# Nanobody design review: a Pantoea HicB family antitoxin

Target, a HicB family antitoxin from a Pantoea type II toxin-antitoxin system: MLYYGVVEIDHDKTASGYFPGITGCIFAGNDMREALQDAESALNAHFELMAEKGLSIPEANDIPDIDSGDYGESGLKVVMICVDIDITKYLGKSERINITMPHLLIEKIDRAVGQDSRYTSRSHFIAEAARKELSHR

Starting nanobody (VHH): QVQLVESGGGLVQAGGSLRLSCAASGSTFSILFDGWYRQAPGKERELVAAISKGGLVKYYADSVKGRFTISRDNAKNTVYLQMNSLKPEDTAVYYCAALAPGSSGLYWGQGTQVTVSS

This is the structural model for those sequences.
Amino acid sequence: MLYYGVVEIDHDKTASGYFPGITGCIFAGNDMREALQDAESALNAHFELMAEKGLSIPEANDIPDIDSGDYGESGLKVVMICVDIDITKYLGKSERINITMPHLLIEKIDRAVGQDSRYTSRSHFIAEAARKELSHR
Amino acid sequence: QVQLVESGGGLVQAGGSLRLSCAASGSTFSILFDGWYRQAPGKERELVAAISKGGLVKYYADSVKGRFTISRDNAKNTVYLQMNSLKPEDTAVYYCAALAPGSSGLYWGQGTQVTVSS
């Protein structure tokens, strides 16, 4: 799932930022690359704690309203970042459901499961397909 | 190594104002992000406002937007929280926190009590 952050970059290349709508999720680094690594780590740690407490993982936050512009002689920049986090490990325990699918599609799924070690079952295949489709929305 | 000292807390009537200050000392490296957290009795500590090193990126919790203003004076290594239109719900211990380069965690101040009476 994509999460939008706001980052300030100083002329000495230090970077600092936060994720709007995700309370307490701040990050920083000595340069932009370090700050981005800290941002991903901070989101994962925040979501691990929320899942541990039984709280729902936030939906994608609002896109920040950034006033882009020249911030004077200091060379300060404000940029938006986007971090893609796999939230499926925080969604809680499995639930049994009943579904109906075309017979030939079921056979194709079962064949793919038998040929590809990434998938352990029909249910696993379907869950991964759903997650992938949701990530592209 | 980094010491954060809060000041400006106290008792105020509902609708009143307070200005919190957080002075940083004892460090030769830049503090990259500063924040004000608060903790009411029986509640978890929550981020109230935060400001970037250059002051261009600011965060406010929804509960304080339009009432609180965070600012900083880098020449004094001080961060301010101007709290206007205070409500009894704003009663808490307010903590200054700072994020420094290469740190895996926040530096915390000792906290300052803010009490808003109705």

The site spans the target's strands around E8, S16, Y18 and I26 to G29, nearby loops, and a helical face bearing D38, S41 and A42. It mixes nonpolar surface with acidic side chains.

All structures and binding effects here are computed rather than measured. Numbering is sequential along each chain and follows no antibody scheme. Every mutation is in the binder, and each trial is compared with the parent, the best design so far.

## Trial 1: S103A

S103A, in CDR3, leaves predicted binding about the same. Neither the starting design nor this variant, which lacks the serine hydroxyl, can be placed reliably on the target, so there are no contacts to compare. The starting design remains the parent.

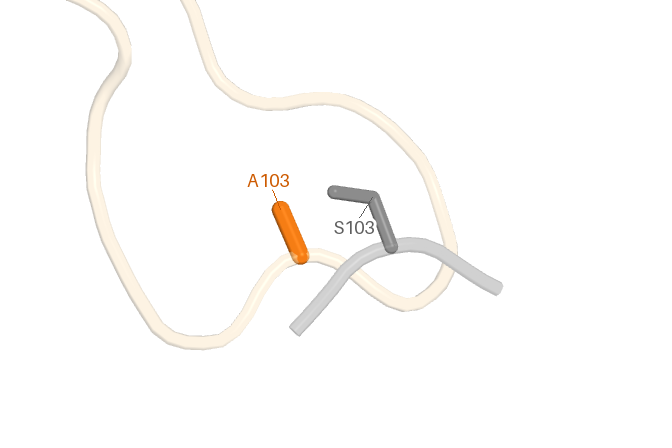
S103A, with the old side chain gray and the new one orange; target residues, blue in close-ups, are too distant to appear. In every panel, a dashed line is a polar contact in that particular model; the text counts only contacts that most of the models share.

## Trial 2: K53G/G55D/L99Q

K53G/G55D/L99Q underperforms in silico and is dropped. It makes CDR2 more negative and replaces a hydrophobic CDR3 side chain with a polar one. That may suit an acidic, partly nonpolar site poorly, but neither design has a dependable pose to support the idea.

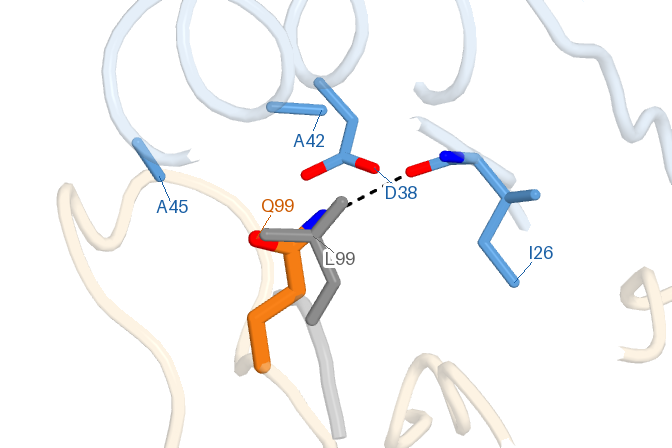
L99Q, with the old binder laid onto the new pose, near target I26, D38, A42 and A45.

## Trial 3: G54W

G54W is expected to hurt binding and is not kept. Tryptophan adds bulk to CDR2 and restricts its backbone, but with the binder's placement still uncertain, contacts cannot explain the decline.

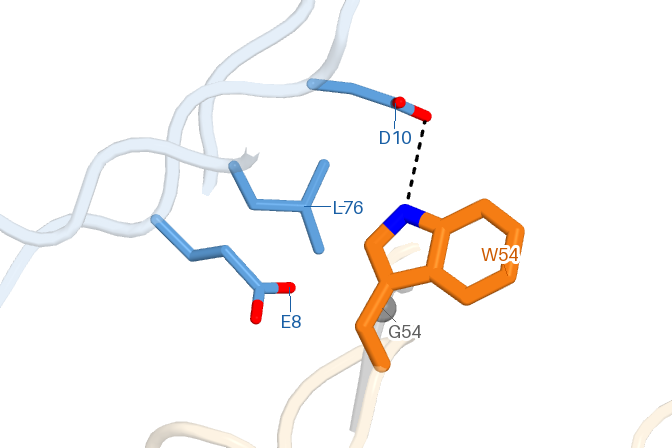
G54W beside target E8, D10 and L76.

## Trial 4: F33M

F33M, in CDR1, is predicted to boost binding, and the variant becomes the parent. The binder now adopts a well-defined pose, with M33 lying against target S16, G17 and I26. A flexible methionine plausibly fits this strand surface better than a rigid ring, although there is no reliable view of F33 for comparison.

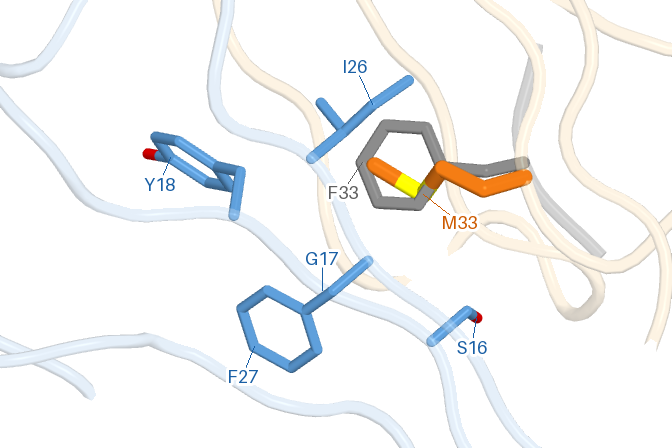
F33M with target S16, G17, Y18, I26 and F27.

## Trial 5: S103A

On the new parent, S103A again makes no appreciable difference in silico and is left out. Binder S103 only grazes target D38, and alanine makes no lasting contact, so the hydroxyl appears to contribute little here.

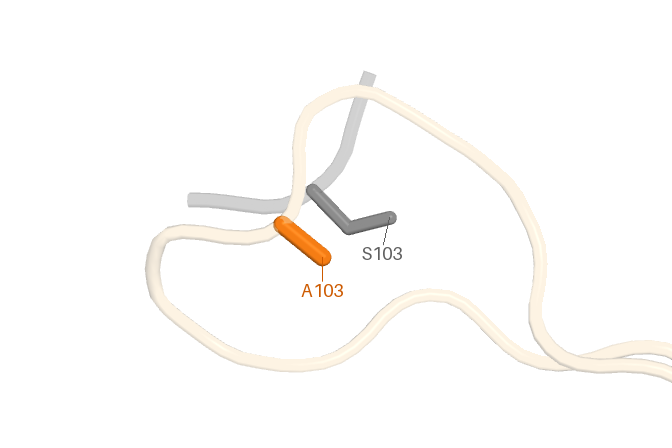
S103A, with no target residue near enough to be drawn.

## Trial 6: L32I/G55F/L56Y

L32I/G55F/L56Y is predicted to diminish binding, so the parent stands. In the parent's CDR1, L32 rests against target T14, A28 and G29, and its backbone hydrogen-bonds to target S16. In CDR2, the backbones of G55 and L56 bond to target E8, while L56 also nestles among target Y71, L76 and V78.

The variant loses its defined pose. The aromatic rings may crowd the loop around target E8, but the mutations are not tested separately.

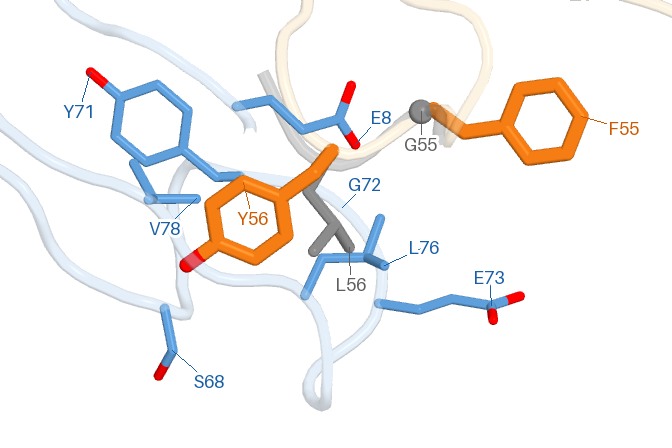
L56Y and G55F among target residues including E8, Y71, L76 and V78.

## Trial 7: F29S/L32I/L106A

F29S/L32I/L106A performs on a par with the parent in silico and is not adopted. Binder position 29 has no persistent contact either way. I32 keeps leucine's packing against target T14, A28 and G29 but lacks the backbone bond to S16, and L106A gives up contact with target I26.

Elsewhere, binder L47 gains contact with target I26, binder K53 loses a salt bridge to target D10, and binder L99 leaves target F27. These contacts seem either dispensable or offset by the rearrangement.

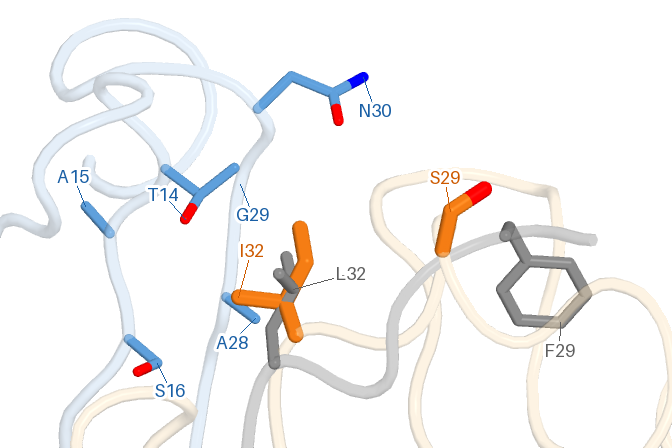
L32I and F29S with target T14 to S16 and A28 to N30.

## Trial 8: P101G

P101G outperforms the parent in silico and is carried forward. This CDR3 proline sits against target N30, which glycine only brushes, so direct contacts do not explain the gain. Removing the proline ring may let the loop settle more comfortably on the target.

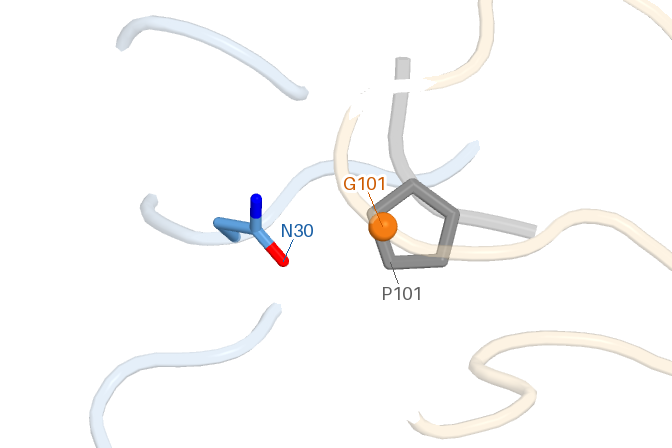
P101G next to target N30.

## Trial 9: G55D/L56F/L99M

G55D/L56F/L99M is expected to hurt binding severely and is discarded. The parent holds target E8 through the backbones of G55 and L56, with L56 also against target L76 and V78, and L99 across target I26, F27 and A28. The variant has no trustworthy placement. Repulsion between the new aspartate and target E8 is plausible, though either hydrophobic replacement could also fit poorly.

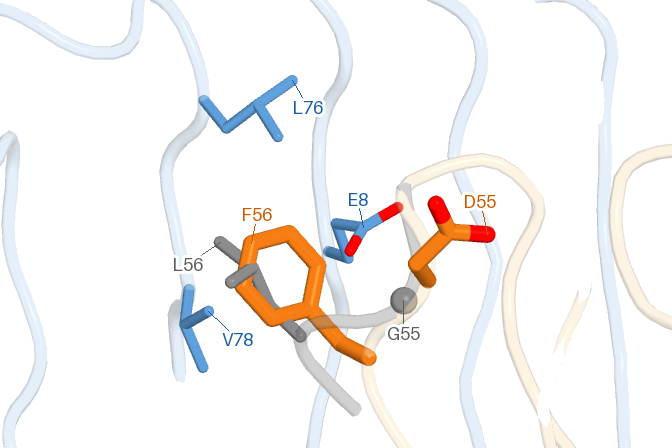
L56F and G55D, with the variant laid onto the parent's pose, near target E8, L76 and V78.

## Trial 10: M33P/L99F

In silico, M33P/L99F underperforms by a wide margin, and the parent is retained. Binder M33 and L99 cover adjoining target patches, S16/G17/I26 and I26/F27/A28, and replacing both leaves the pose unresolved. Proline removes methionine's reach and constrains the backbone, while phenylalanine adds bulk. This trial alone cannot say which matters.

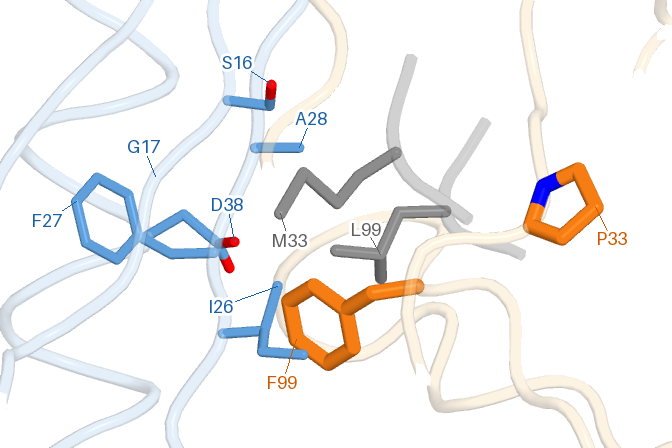
L99F and M33P with target S16, G17, I26, F27, A28 and D38.

## Trial 11: S52T

Predicted binding is essentially unchanged by S52T, and serine stays. Both side chains touch and hydrogen-bond to target E8, and threonine also reaches target S16. The shared hydroxyl probably explains the tolerance at this CDR2 position, while the added methyl brings no evident benefit.

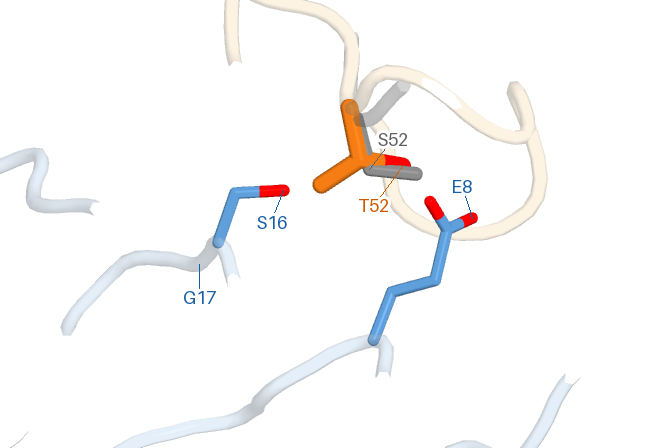
S52T beside target E8, S16 and G17.

## Trial 12: G54D/G55D

G54D/G55D is predicted to diminish binding sharply and is rejected. Both glycines make backbone hydrogen bonds to target E8, and without them the binder cannot be positioned with confidence. Aspartates would put negative charge in a loop that cradles a carboxylate, and may also resist backbone angles that glycine adopts easily.

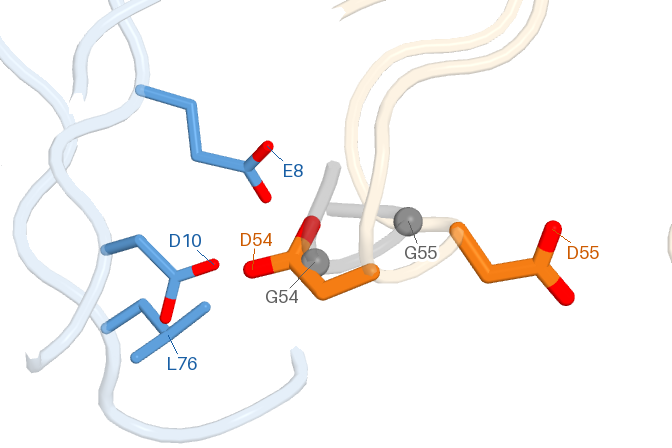
G54D and G55D near target E8, D10 and L76.

## Trial 13: M33I/L56N/G102R

The combination M33I/L56N/G102R underperforms in silico and is set aside. Binder I33 still meets target S16 and I26 but misses G17. Binder N56 keeps the backbone bond to target E8 and adds hydrogen bonds to target E8 and S74, while giving up leucine's packing against target L76 and V78.

Binder R102, like the glycine before it, only skims the target, although its neighbor S103 gains hydrogen bonds to target D38. The new polar contacts may not repay the lost nonpolar packing, but no mutation is isolated.

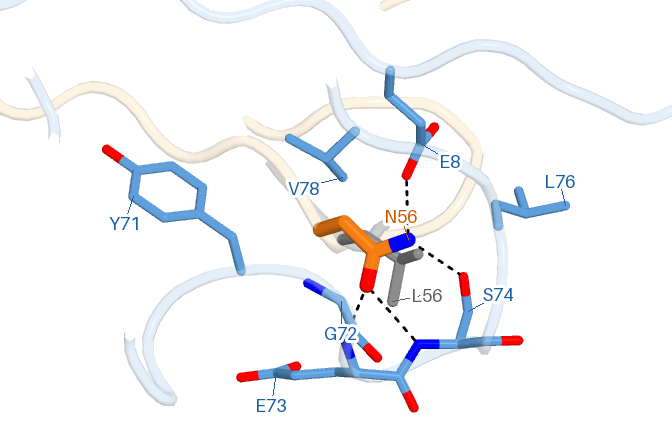
L56N with target residues including E8, S74, L76 and V78.

## Trial 14: Y59A/G102T

Y59A/G102T is expected to help binding, and both mutations enter the parent. Binder position 59 contacts target Y18 as either tyrosine or alanine. Where G102 only grazes target N30 and E34, T102 settles against target E34 and D38, and binder S103 gains backbone and side-chain hydrogen bonds to D38. Closer engagement of the helix by CDR3 is a reasonable explanation, though Y59A may also contribute.

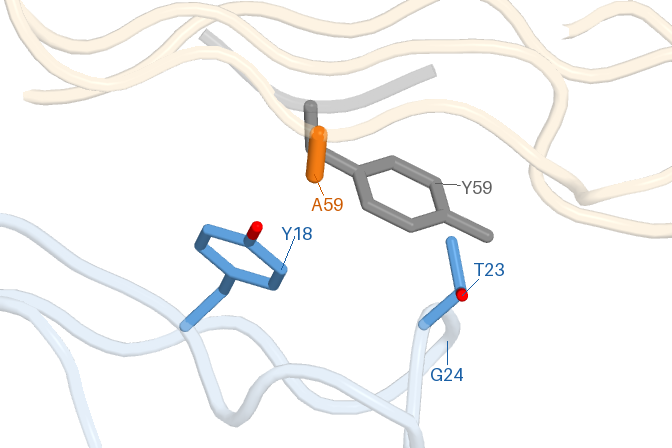
Y59A with target Y18, T23 and G24.

## Trial 15: L32G/A59Y/L99F

L32G/A59Y/L99F outperforms the parent in silico and replaces it. Binder G32 gives up leucine's packing against target T14, A28 and G29 and its backbone bond to S16, retaining only light contact. Its neighbors gain ground, with I31 reaching target A28 and M33 reaching target Y18.

The restored Y59 keeps contact with target Y18, and also touches target G24 and hydrogen-bonds to its backbone. F99 covers target I26 and F27, as the parent's leucine does, and extends to A28. Binder L47 also meets target I26. Meanwhile, T102 loses its packing against target E34 and D38, and S103 its backbone bond to D38.

Broader coverage of the strands may outweigh these losses, but the gain belongs to the whole set. Since F99 is accommodated here, M33P becomes the likelier problem in trial 10.

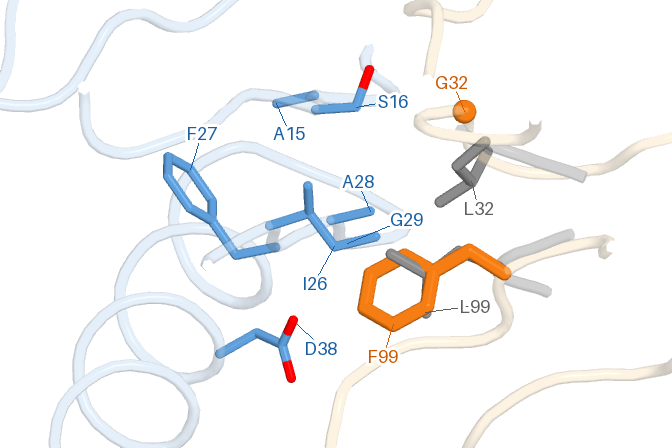
L32G and L99F with target A15, S16, I26 to G29 and D38.

## Trial 16: I31F/G32A

I31F/G32A is predicted to diminish binding greatly and is not kept. Binder I31 lies against target A28 and G29, whereas F31 finds no stable contact. A32 gains a backbone bond to target S16 and contact with target A28, but M33 loses target Y18 and T102 loses target A42. Position 32 accepts larger residues in earlier designs, which casts suspicion on I31F, although this parent may depend on its glycine.

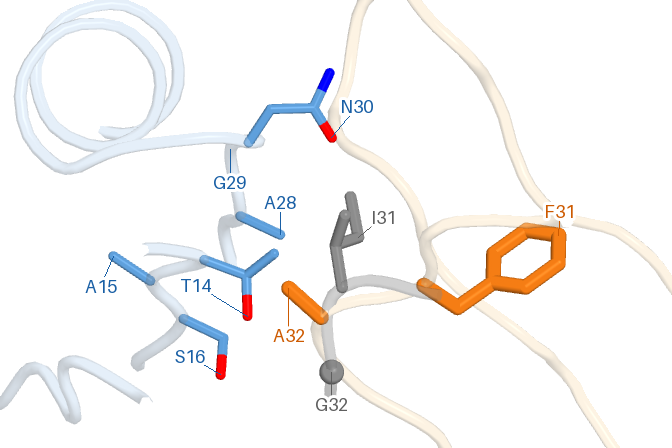
I31F and G32A beside target T14 to S16 and A28 to N30.

## Trial 17: T102Y

T102Y is expected to hurt binding, so threonine stays. In this parent, T102 hydrogen-bonds to target D38 through both backbone and side chain, and rests against target S41 and A42. Tyrosine keeps the backbone bond and contacts target A42 and A45, but loses the side-chain bond and S41. Binder M33 also loses target Y18. Tyrosine's hydroxyl probably sits too far from the backbone to stand in for threonine's.

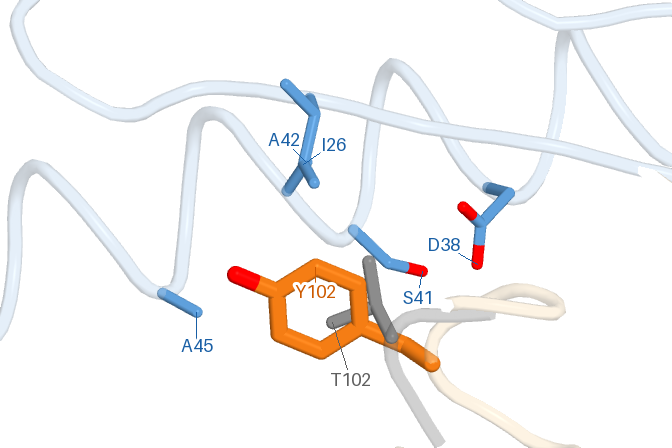
T102Y with target I26, D38, S41, A42 and A45.

## The final design: L32G/F33M/L99F/P101G/G102T

The best design comes from trial 15. It far outperforms the start in silico, and its interface is predicted with confidence.

Final sequence: QVQLVESGGGLVQAGGSLRLSCAASGSTFSIGMDGWYRQAPGKERELVAAISKGGLVKYYADSVKGRFTISRDNAKNTVYLQMNSLKPEDTAVYYCAAFAGTSSGLYWGQGTQVTVSS

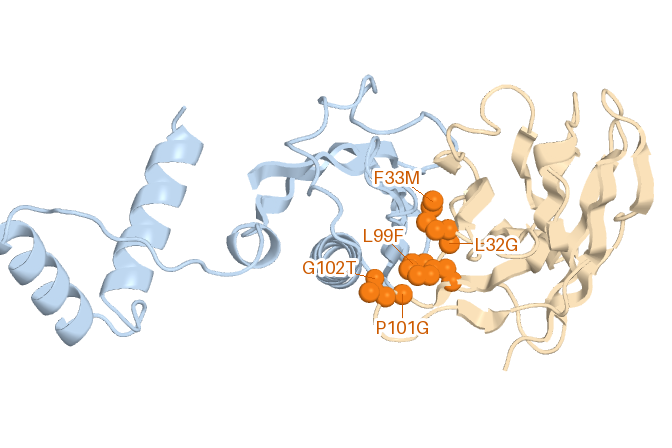
The final complex, with the target pale blue, the binder pale orange and side chains that differ from the start as orange spheres.

## What this target wants from a binder

Over the target's strands, the predictions favor well-fitted nonpolar side chains: binder I31 on target A28 and G29, M33 across target S16 to Y18 and I26, and F99 over target I26 to A28. Methionine at 33 has the clearest support, since it is tested alone. G32 and F99 are favored only as part of a combination.

Around target E8, they favor a CDR2 loop that offers backbone hydrogen bonds from positions 53 to 56, with serine or threonine at 52 and glycines at 54 and 55. Binder L56 and V57 add nonpolar packing near target V78, and Y59 spans target Y18 and G24. Salt bridges join binder K53 to target D12 and framework E44 to target K53, though neither is tested in isolation.

At the helix, they favor flexible glycine at binder position 101 and threonine at 102, whose short side chain puts a hydroxyl within reach of target D38.

The predictions argue against acidic or bulky residues at binder positions 54 and 55, and against tyrosine at 102. On evidence from combined mutations only, they also disfavor aromatics or asparagine at 56, proline or isoleucine at 33, and phenylalanine at 31.